Minibinder design against a periplasmic or secreted lipoprotein

The target was a periplasmic or secreted lipoprotein, possibly a single domain of it: MRLPRNLSGQRLIYLLKIFGYQVTRQTGSHIRLTTLEMGEHHMTIPQHNALRVGTLSVILTDVAQHFQMSKEEVIEQLFKDEP

The starting design was a 90-residue minibinder: SKEELEEARMAMLRNIADRQYERLAKMKKKVEESGADPKAKKKVLKLIKEAERLIELVKLAKDLKTMRKLMAELKKTYQETEKEYKKLIQ

In silico complex, binder last:
């Protein structure tokens, strides 16, 4: 379960719905997501056709910290049905 | 569907609680085996018991609204438990 390559920002936004994230603002090339699960948490995700692995890693770490999960557990939840 | 998404979120939140229960069991064992001050051990064990009670309530929750509220309480209690545990062990 390693980070996917060539994951689009839009695909990531779709997958993050399982953690309760919804789009709350879009400014140019960036989308703000908000979840109410386990408290209110906001993130901004770039709308790229392929997210850089480093950018994806930071986003997933932020999710993991908020939900008190390991990064690996977040990856499993998001990508278990995605090769 | 909205119902399927809510079920998936509830399953996800329940899985988080289960993992925290496993971590609390490991903390409890290390606290009991430690040579730390008995008063400090009692404090951490009480916090662990409170977190375990919240996890049981999460498992019984029947809707997302209730589970979300309980998970927010569990997060706070677990953070305090972990903080006090780290002080005791270190």
């Amino acid at each position: 379960m390693r980070l996917p390559r060539n994951l689009s920002g839009q695909r990531l936004i779709y997958l993050l719905k399982i953690f309760g994230y919804q789009v709350t603002r879009q400014t140019g090339s960036h989308i703000r997501l908000t979840t109410l699960e386990m408290g209110e948490h906001h993130m901004t995700i770039p709308q790229h056709n392929a997210l850089r692995v480093g950018t994806l890693s930071v986003i997933l770490t932020d999710v993991a910290q908020h939900f008190q999960m390991s990064k690996e557990e977040v990856i499993e939840q998001l990508f278990k049905d995605e090769p | 569907s909205k119902e399927e998404l809510e079920e998936a979120r509830m399953a996800m939140l329940r899985n988080i609680a289960d993992r925290q229960y496993e971590r609390l069991a490991k903390m409890k064992k290390k606290v009991e085996e430690s040579g730390a001050d008995p008063k400090a051990k009692k404090k951490v064990l009480k916090l662990i018991k409170e977190a375990e009670r919240l996890i049981e309530l999460v498992k019984l929750a029947k809707d997302l609204k209730t589970m979300r509220k309980l998970m927010a309480e569990l997060k706070k209690t677990y953070q305090e438990t972990e903080k006090e545990y780290k002080k005791l062990i270190q």

All structures and all effects on binding described here were computed predictions, not measurements.

Following Arg68→Lys + Gln79→Lys, predicted affinity decreased sharply relative to the starting design, which served as the reference. In binder helix 3, Arg68 had rested against target Leu36 and Glu37 and formed a salt bridge with the latter, while Gln79 had only grazed target Gln68. The candidate could not be placed reliably on the target. Lysine keeps arginine's charge but lacks its broad guanidinium group, which may have mattered, although the two substitutions were not separated.

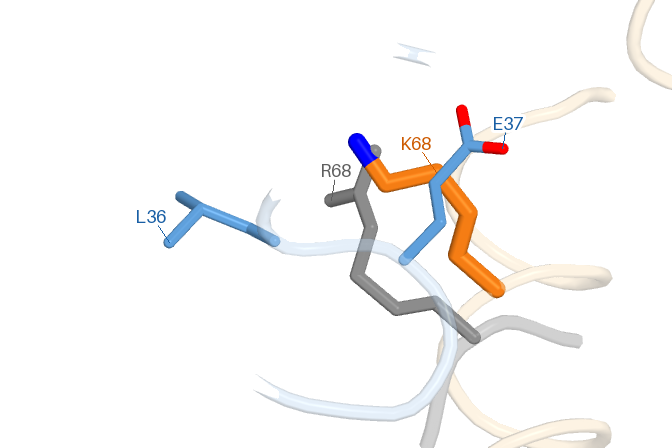
Arg68→Lys beside target Leu36 and Glu37, with the old side chain in gray, the new one in orange and target residues in blue. Only one of the repeated predictions is pictured each time, with dashes for its possible hydrogen bonds; some don't hold up in repeat predictions, and the text doesn't count them.

The modelled grip of the Arg9→Gly + Gln20→Arg candidate loosened greatly. In binder helix 1, Arg9 had hydrogen-bonded to the backbone of target Lys17, lain against Ile18 and Gly20, and paired with Glu37. Binder Gln20 had hydrogen-bonded to target Gln68. No dependable binding arrangement emerged. Glycine removes the whole side chain and tends to destabilize helices, but either substitution could have contributed.

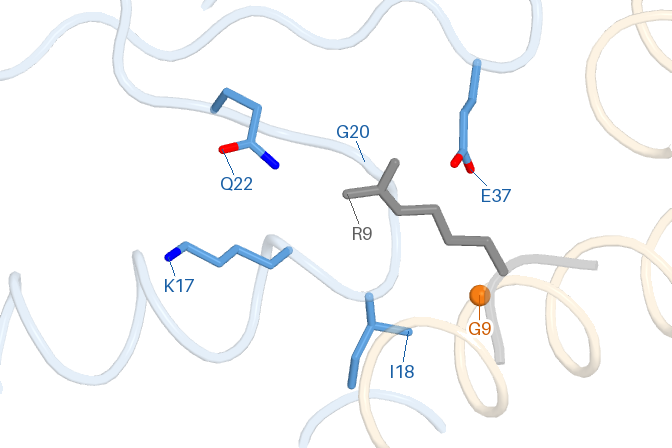
Arg9→Gly with target Lys17, Ile18, Gly20, Gln22 and Glu37.

For Ala8→Leu, binding was expected to be stronger than the reference's. This helix 1 position touched target Ile18 both before and after. The partner was unchanged, so the gain probably came from the larger nonpolar side chain covering the isoleucine more fully than a methyl group could. The candidate became the reference.

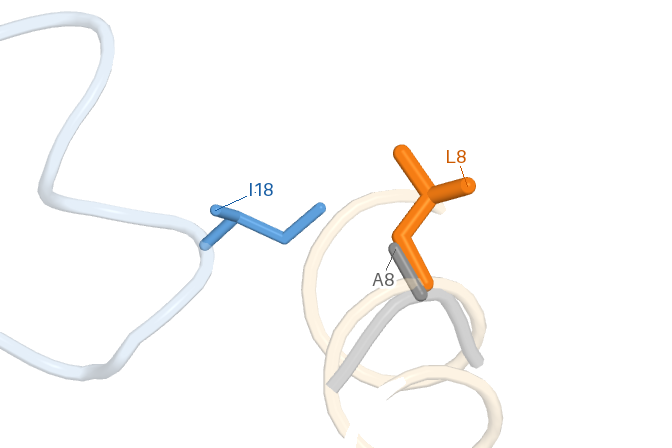
Ala8→Leu next to target Ile18.

Candidate Leu5→Gln + Met12→Leu behaved in the prediction as a severely compromised binder. In helix 1, Leu5 had leaned on target Lys17, whereas glutamine found no steady partner. Leucine at position 12 kept methionine's contacts with target Phe19 and Gln77, but binder Leu8 lost its hold on target Ile18. Poorer nonpolar packing near the start of the helix was a plausible cause.

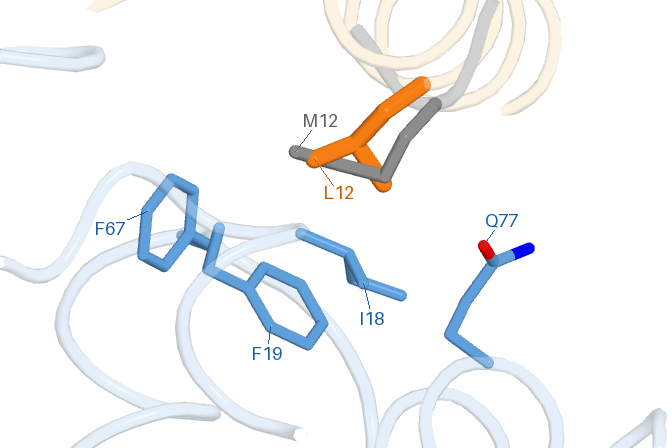
Met12→Leu among target Ile18, Phe19, Phe67 and Gln77.

Against the reference, Arg68→Glu lost heavily on predicted affinity. The arginine had contacted target Leu36 and made a salt bridge to Glu37, and without it the binder's placement was uncertain. Reversing the charge presumably turned attraction to Glu37 into repulsion. As a lone substitution, this tied the loss directly to binder position 68.

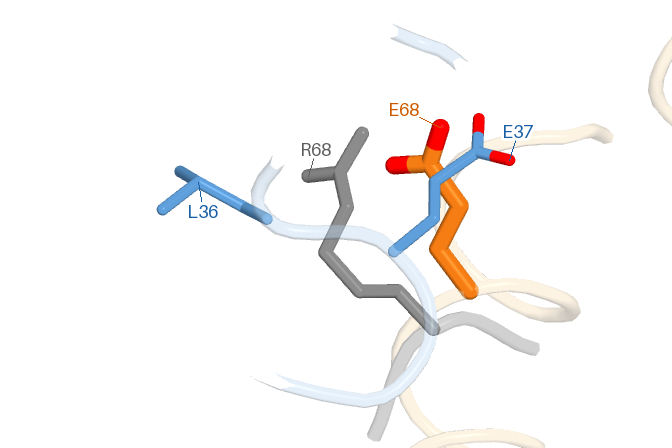
Arg68→Glu beside target Leu36 and Glu37.

Computed affinity fell far below the reference's after Leu5→Arg + Arg9→Lys. Both helix 1 residues had engaged target Lys17, and Arg9 had also reached target Gly20 and Glu37. With no trustworthy complex, the cause could only be inferred: arginine at position 5 would bring positive charge near the target's lysine, and Lys9 might struggle to serve a backbone hydrogen bond and a salt bridge together.

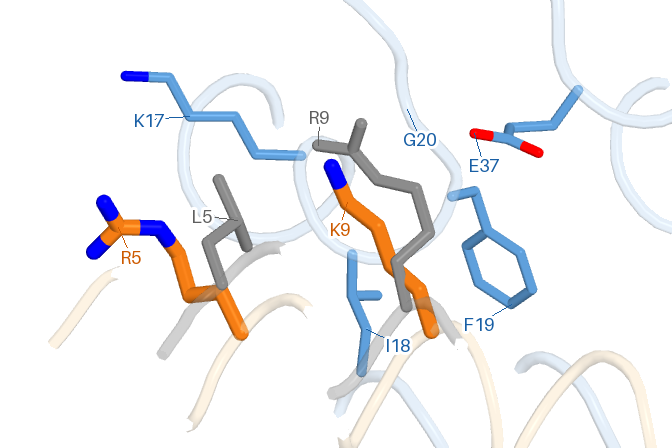
Leu5→Arg + Arg9→Lys with target Lys17, Ile18, Phe19, Gly20 and Glu37.

With Arg9→Lys + Tyr78→Ala, the binder's predicted grip slackened drastically. Tyr78, in helix 3, had only brushed target Gln68, whereas binder Arg9 had linked the target's Lys17 backbone to Glu37. The candidate had no well-defined position on the target. The earlier contacts made Arg9→Lys the likelier cause, though removing a large aromatic ring could also have disturbed the binder.

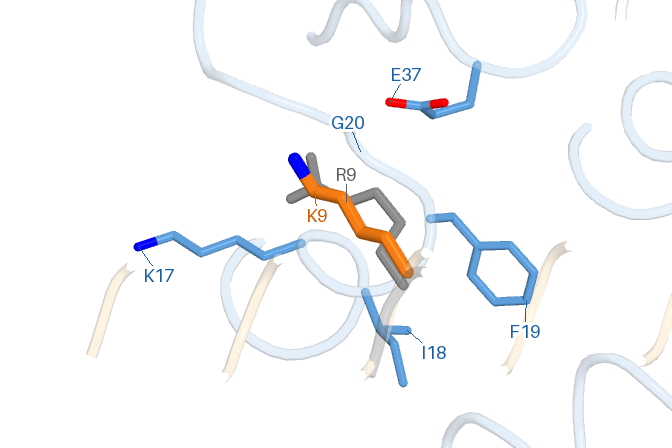
Arg9→Lys with target Lys17, Ile18, Phe19, Gly20 and Glu37.

Binding of Leu13→Ile + Met71→Tyr was expected to be much weaker than the reference's. Binder Leu13 and Met71 had met target Met38 from helices 1 and 3 respectively. No reliable placement was found for the candidate. A side chain branching nearer the backbone and a bulky, rigid ring may have fitted poorly around this loop methionine.

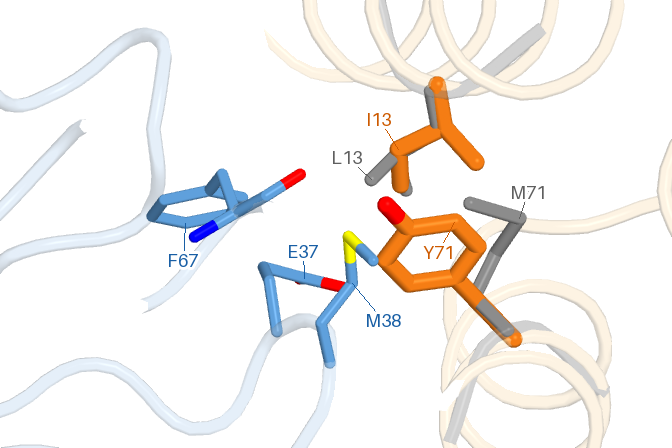
Leu13→Ile + Met71→Tyr, laid onto the earlier design's pose, with target Glu37, Met38 and Phe67.

Candidate Arg9→Lys + Arg68→Lys was modelled as a badly impaired binder. The two arginines had converged on target Glu37 from separate helices, each forming a salt bridge. The lysines preserved both positive charges, yet the complex could not be predicted with confidence. This suggested that arginine's reach and hydrogen-bonding geometry mattered at one or both positions.

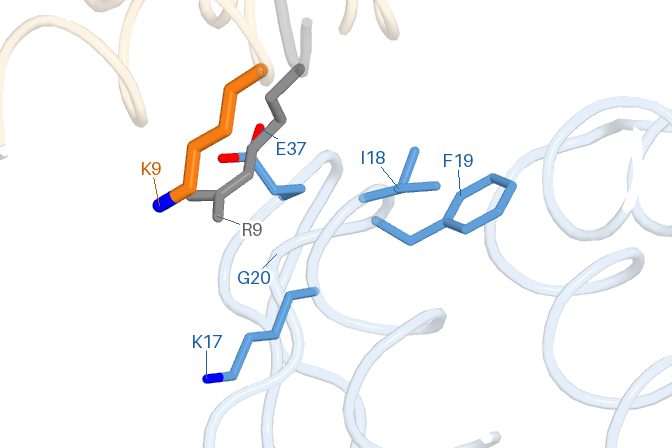
Arg9→Lys near target Lys17, Ile18, Phe19, Gly20 and Glu37.

Leu13→Lys + Lys75→Ser lost to the reference by a wide margin on computed affinity. Binder Leu13 had lain against target Met38. Lys75, in helix 3, had hydrogen-bonded to the backbones of target Met38 and His66, with further bonds to His66 and Gln68. The new binding arrangement was unresolved. Serine was probably too short to span those partners, and Lys13 would put a charge beside a nonpolar side chain.

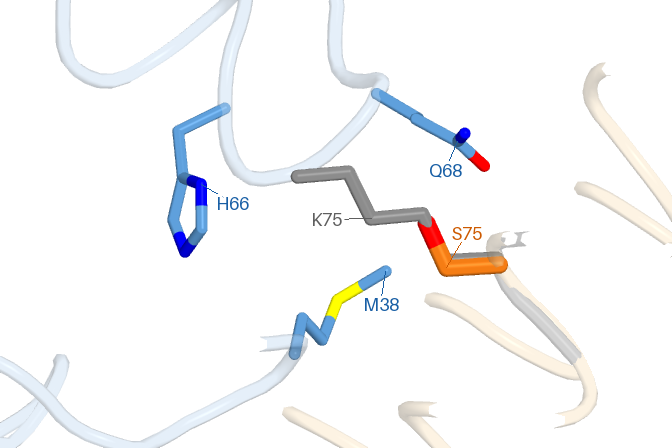
Lys75→Ser, laid onto the earlier design's pose, with target Met38, His66 and Gln68.

Predicted affinity increased over the reference following Glu3→Lys + Ala72→Ile. Position 3, in helix 1, had no steady target contact in either form. In helix 3, Ala72 had scarcely reached target Met38 and Gly39, whereas isoleucine settled against Met38. That added packing was the more evident explanation, although an effect of the charge change could not be excluded. Both substitutions joined Leu8 in the new reference.

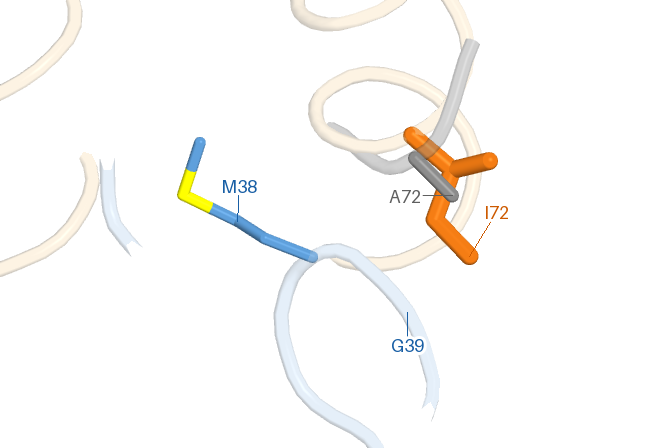
Ala72→Ile beside target Met38 and Gly39.

The computed grip of the Leu13→Asn candidate loosened markedly. Leucine's packing against target Met38 gave way to a glancing contact with Glu37, and binder Arg9 lost both its packing and its salt bridge with that glutamate. This single substitution suggested that leucine here both covered the methionine and helped maintain the neighboring charge pair.

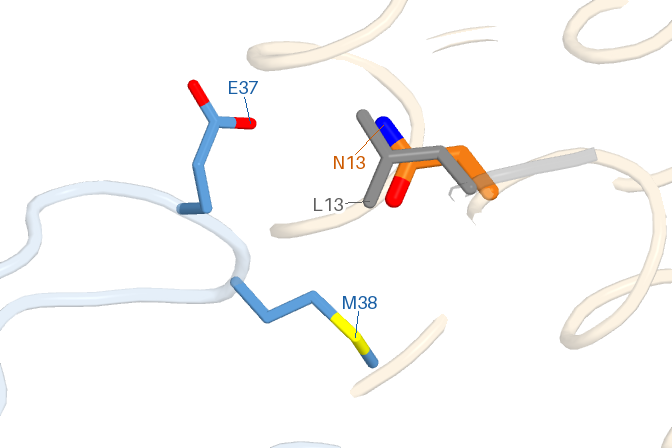
Leu13→Asn with target Glu37 and Met38.

For Gln20→Leu + Arg23→Gln, both in helix 1, binding was expected to be stronger than the reference's. Position 20 exchanged a hydrogen bond to target Gln68 for packing against it. Position 23 gave up its bond to the Gln68 backbone and its salt bridge with target Glu73. In binder helix 3, Tyr78 now lay against Gln68 and Gln79 hydrogen-bonded to it, while Lys75 stopped packing there. The rearrangement apparently outweighed the lost polar contacts, and the pair was carried forward into the reference.

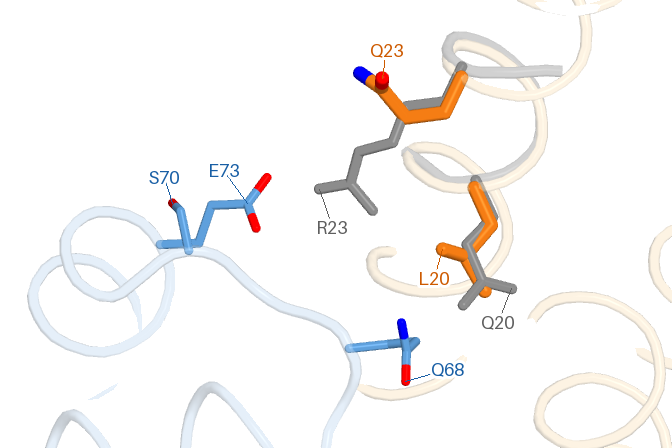
Gln20→Leu + Arg23→Gln with target Gln68, Ser70 and Glu73.

Candidate Leu5→Gln + Gln23→Lys behaved as a compromised binder in the prediction. Binder Lys23 restored a salt bridge to target Glu73, but Gln5 kept neither of leucine's contacts with target Lys17 and Ile18. Binder Leu8, Met12 and Leu13 also lost their packing against target Ile18, Gln77 and Met38 respectively. The recovered charge pair seemingly could not offset this loosening along helix 1.

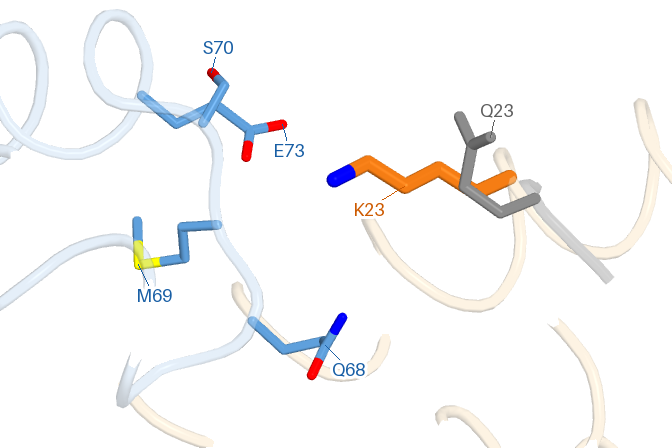
Gln23→Lys with target Gln68, Met69, Ser70 and Glu73.

Against the reference, Met12→Phe + Leu13→Asn lost on predicted affinity. Binder Phe12 retained target Ile18 and Phe19 and traded Gln77 for Phe67, while Asn13 hydrogen-bonded to target Glu37 instead of covering Met38. Earlier in the helix, Leu5 parted from target Lys17, Leu8 from Ile18, and Arg9 from the Ile18 backbone. The new contacts may have come at the expense of how the rest of helix 1 sat.

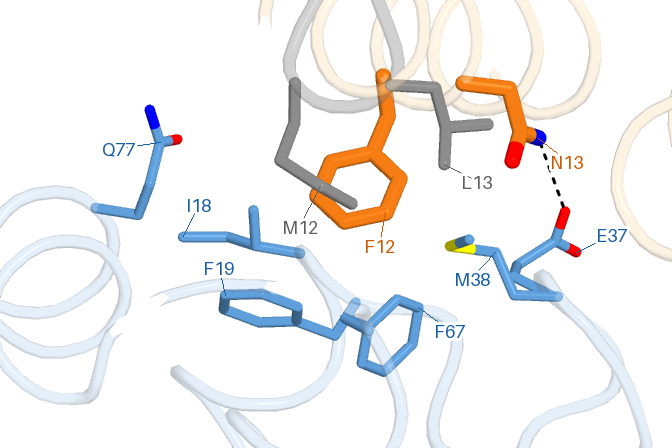
Met12→Phe + Leu13→Asn with target Ile18, Phe19, Glu37, Met38, Phe67 and Gln77.

Modelled affinity dropped steeply from the reference after Met12→Phe + Ala25→Asn. Position 25, in helix 1, had no steady target partner before or after. Phe12 again reached target Phe67 in place of Gln77. Binder Leu5 lost target Lys17, Arg9 its bond to the Ile18 backbone, and Leu13 its packing against Met38. A rigid ring may have fitted less well than flexible methionine, though the contacts did not explain why this loss exceeded the previous candidate's.

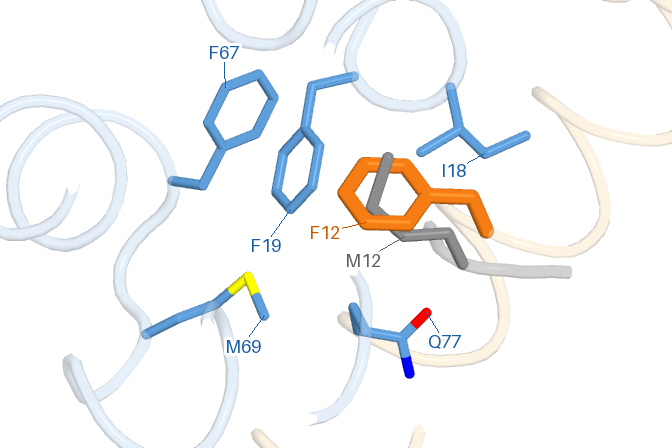
Met12→Phe among target Ile18, Phe19, Phe67, Met69 and Gln77.

The predicted hold of Leu13→Asn + Gln23→Lys on the target was far looser than the reference's. Binder Asn13 left target Met38 and only skimmed Glu37, and Lys23 merely brushed target Gln68, with no salt bridge this time. Binder Leu5 no longer rested on target Lys17, nor Arg9 on Gly20 and Glu37. The pattern resembled that of Leu13→Asn alone.

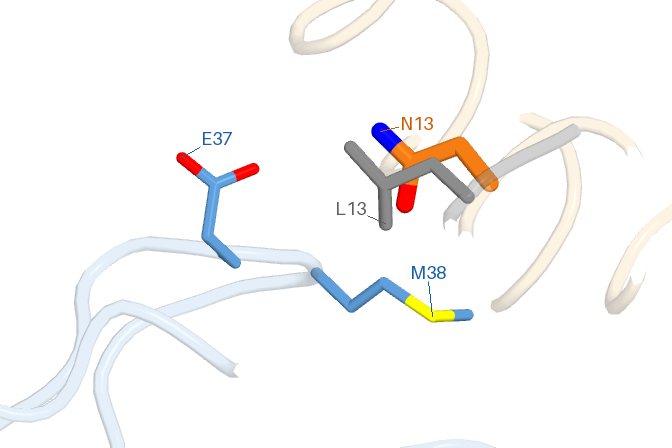
Leu13→Asn beside target Glu37 and Met38.

For Leu13→Asn + Glu82→Lys, binding was expected to be much weaker than the reference's. Position 82, in helix 3, hardly touched target Gln68 with either charge. Asn13 swapped packing against target Met38 for a hydrogen bond to Glu37, and binder Lys75 regained packing against Gln68. However, binder Arg9 lost its Glu37 salt bridge and Ile18 backbone bond, and Met12 lost target Gln77. The asparagine's hydrogen bond appeared to be a poor replacement for these.

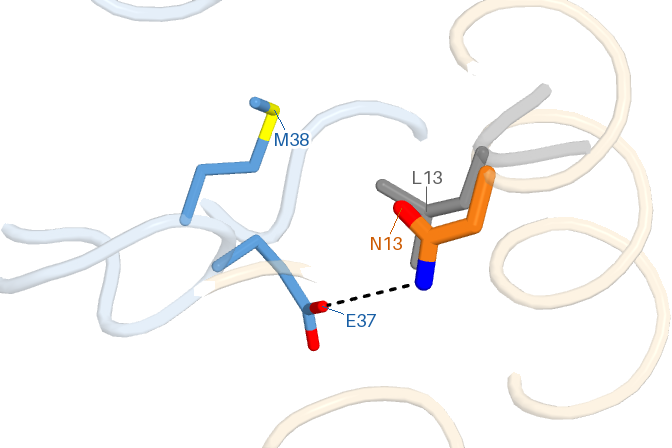
Leu13→Asn near target Glu37 and Met38.

The best design overall carried Glu3→Lys + Ala8→Leu + Gln20→Leu + Arg23→Gln + Ala72→Ile. It had a confidently modelled interface and was predicted to bind far better than the starting design.

Its sequence was: SKKELEELRMAMLRNIADRLYEQLAKMKKKVEESGADPKAKKKVLKLIKEAERLIELVKLAKDLKTMRKLMIELKKTYQETEKEYKKLIQ

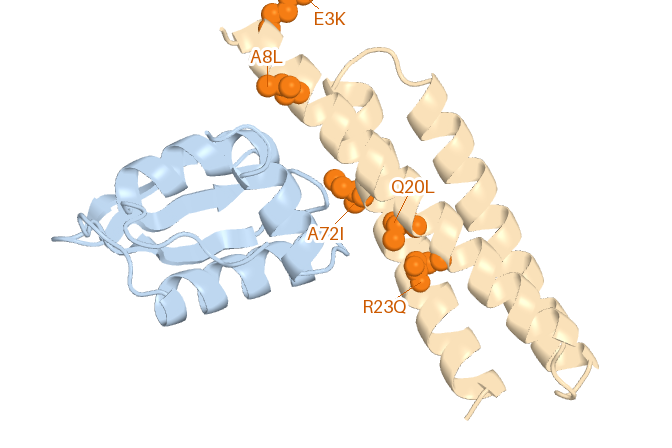
The whole final complex, with the target in pale blue, the binder in pale orange and side chains that differ from the start as orange spheres.

The predictions favored a binder that met this target with helices 1 and 3, placing nonpolar side chains around a few charged anchors. Binder Leu5, Leu8 and Met12 covered the target's Lys17 to Phe19 stretch, with leucine preferred to alanine at position 8. Binder Leu13, Ile16, Met71 and Ile72 surrounded target Met38, and Ile16 also reached Phe67 and Met69. Arginines at binder positions 9 and 68 paired with target Glu37, while Lys75 bonded to the target's Met38 and His66 backbones. Target Gln68 was held by packing from binder Leu20 and Tyr78 and a hydrogen bond from Gln79. Binder Arg19 paired with target Glu73, although it, like Ile16, was never varied.

The predictions most clearly disfavored glutamate at binder position 68 and asparagine at 13, each tested alone. Evidence from paired substitutions also argued, less directly, against lysine in place of Arg9 or Arg68, polar residues at position 5, leucine or phenylalanine at 12, tyrosine at 71 and serine at 75. A new hydrogen bond or salt bridge was not favored when it came with lost nonpolar packing along helix 1.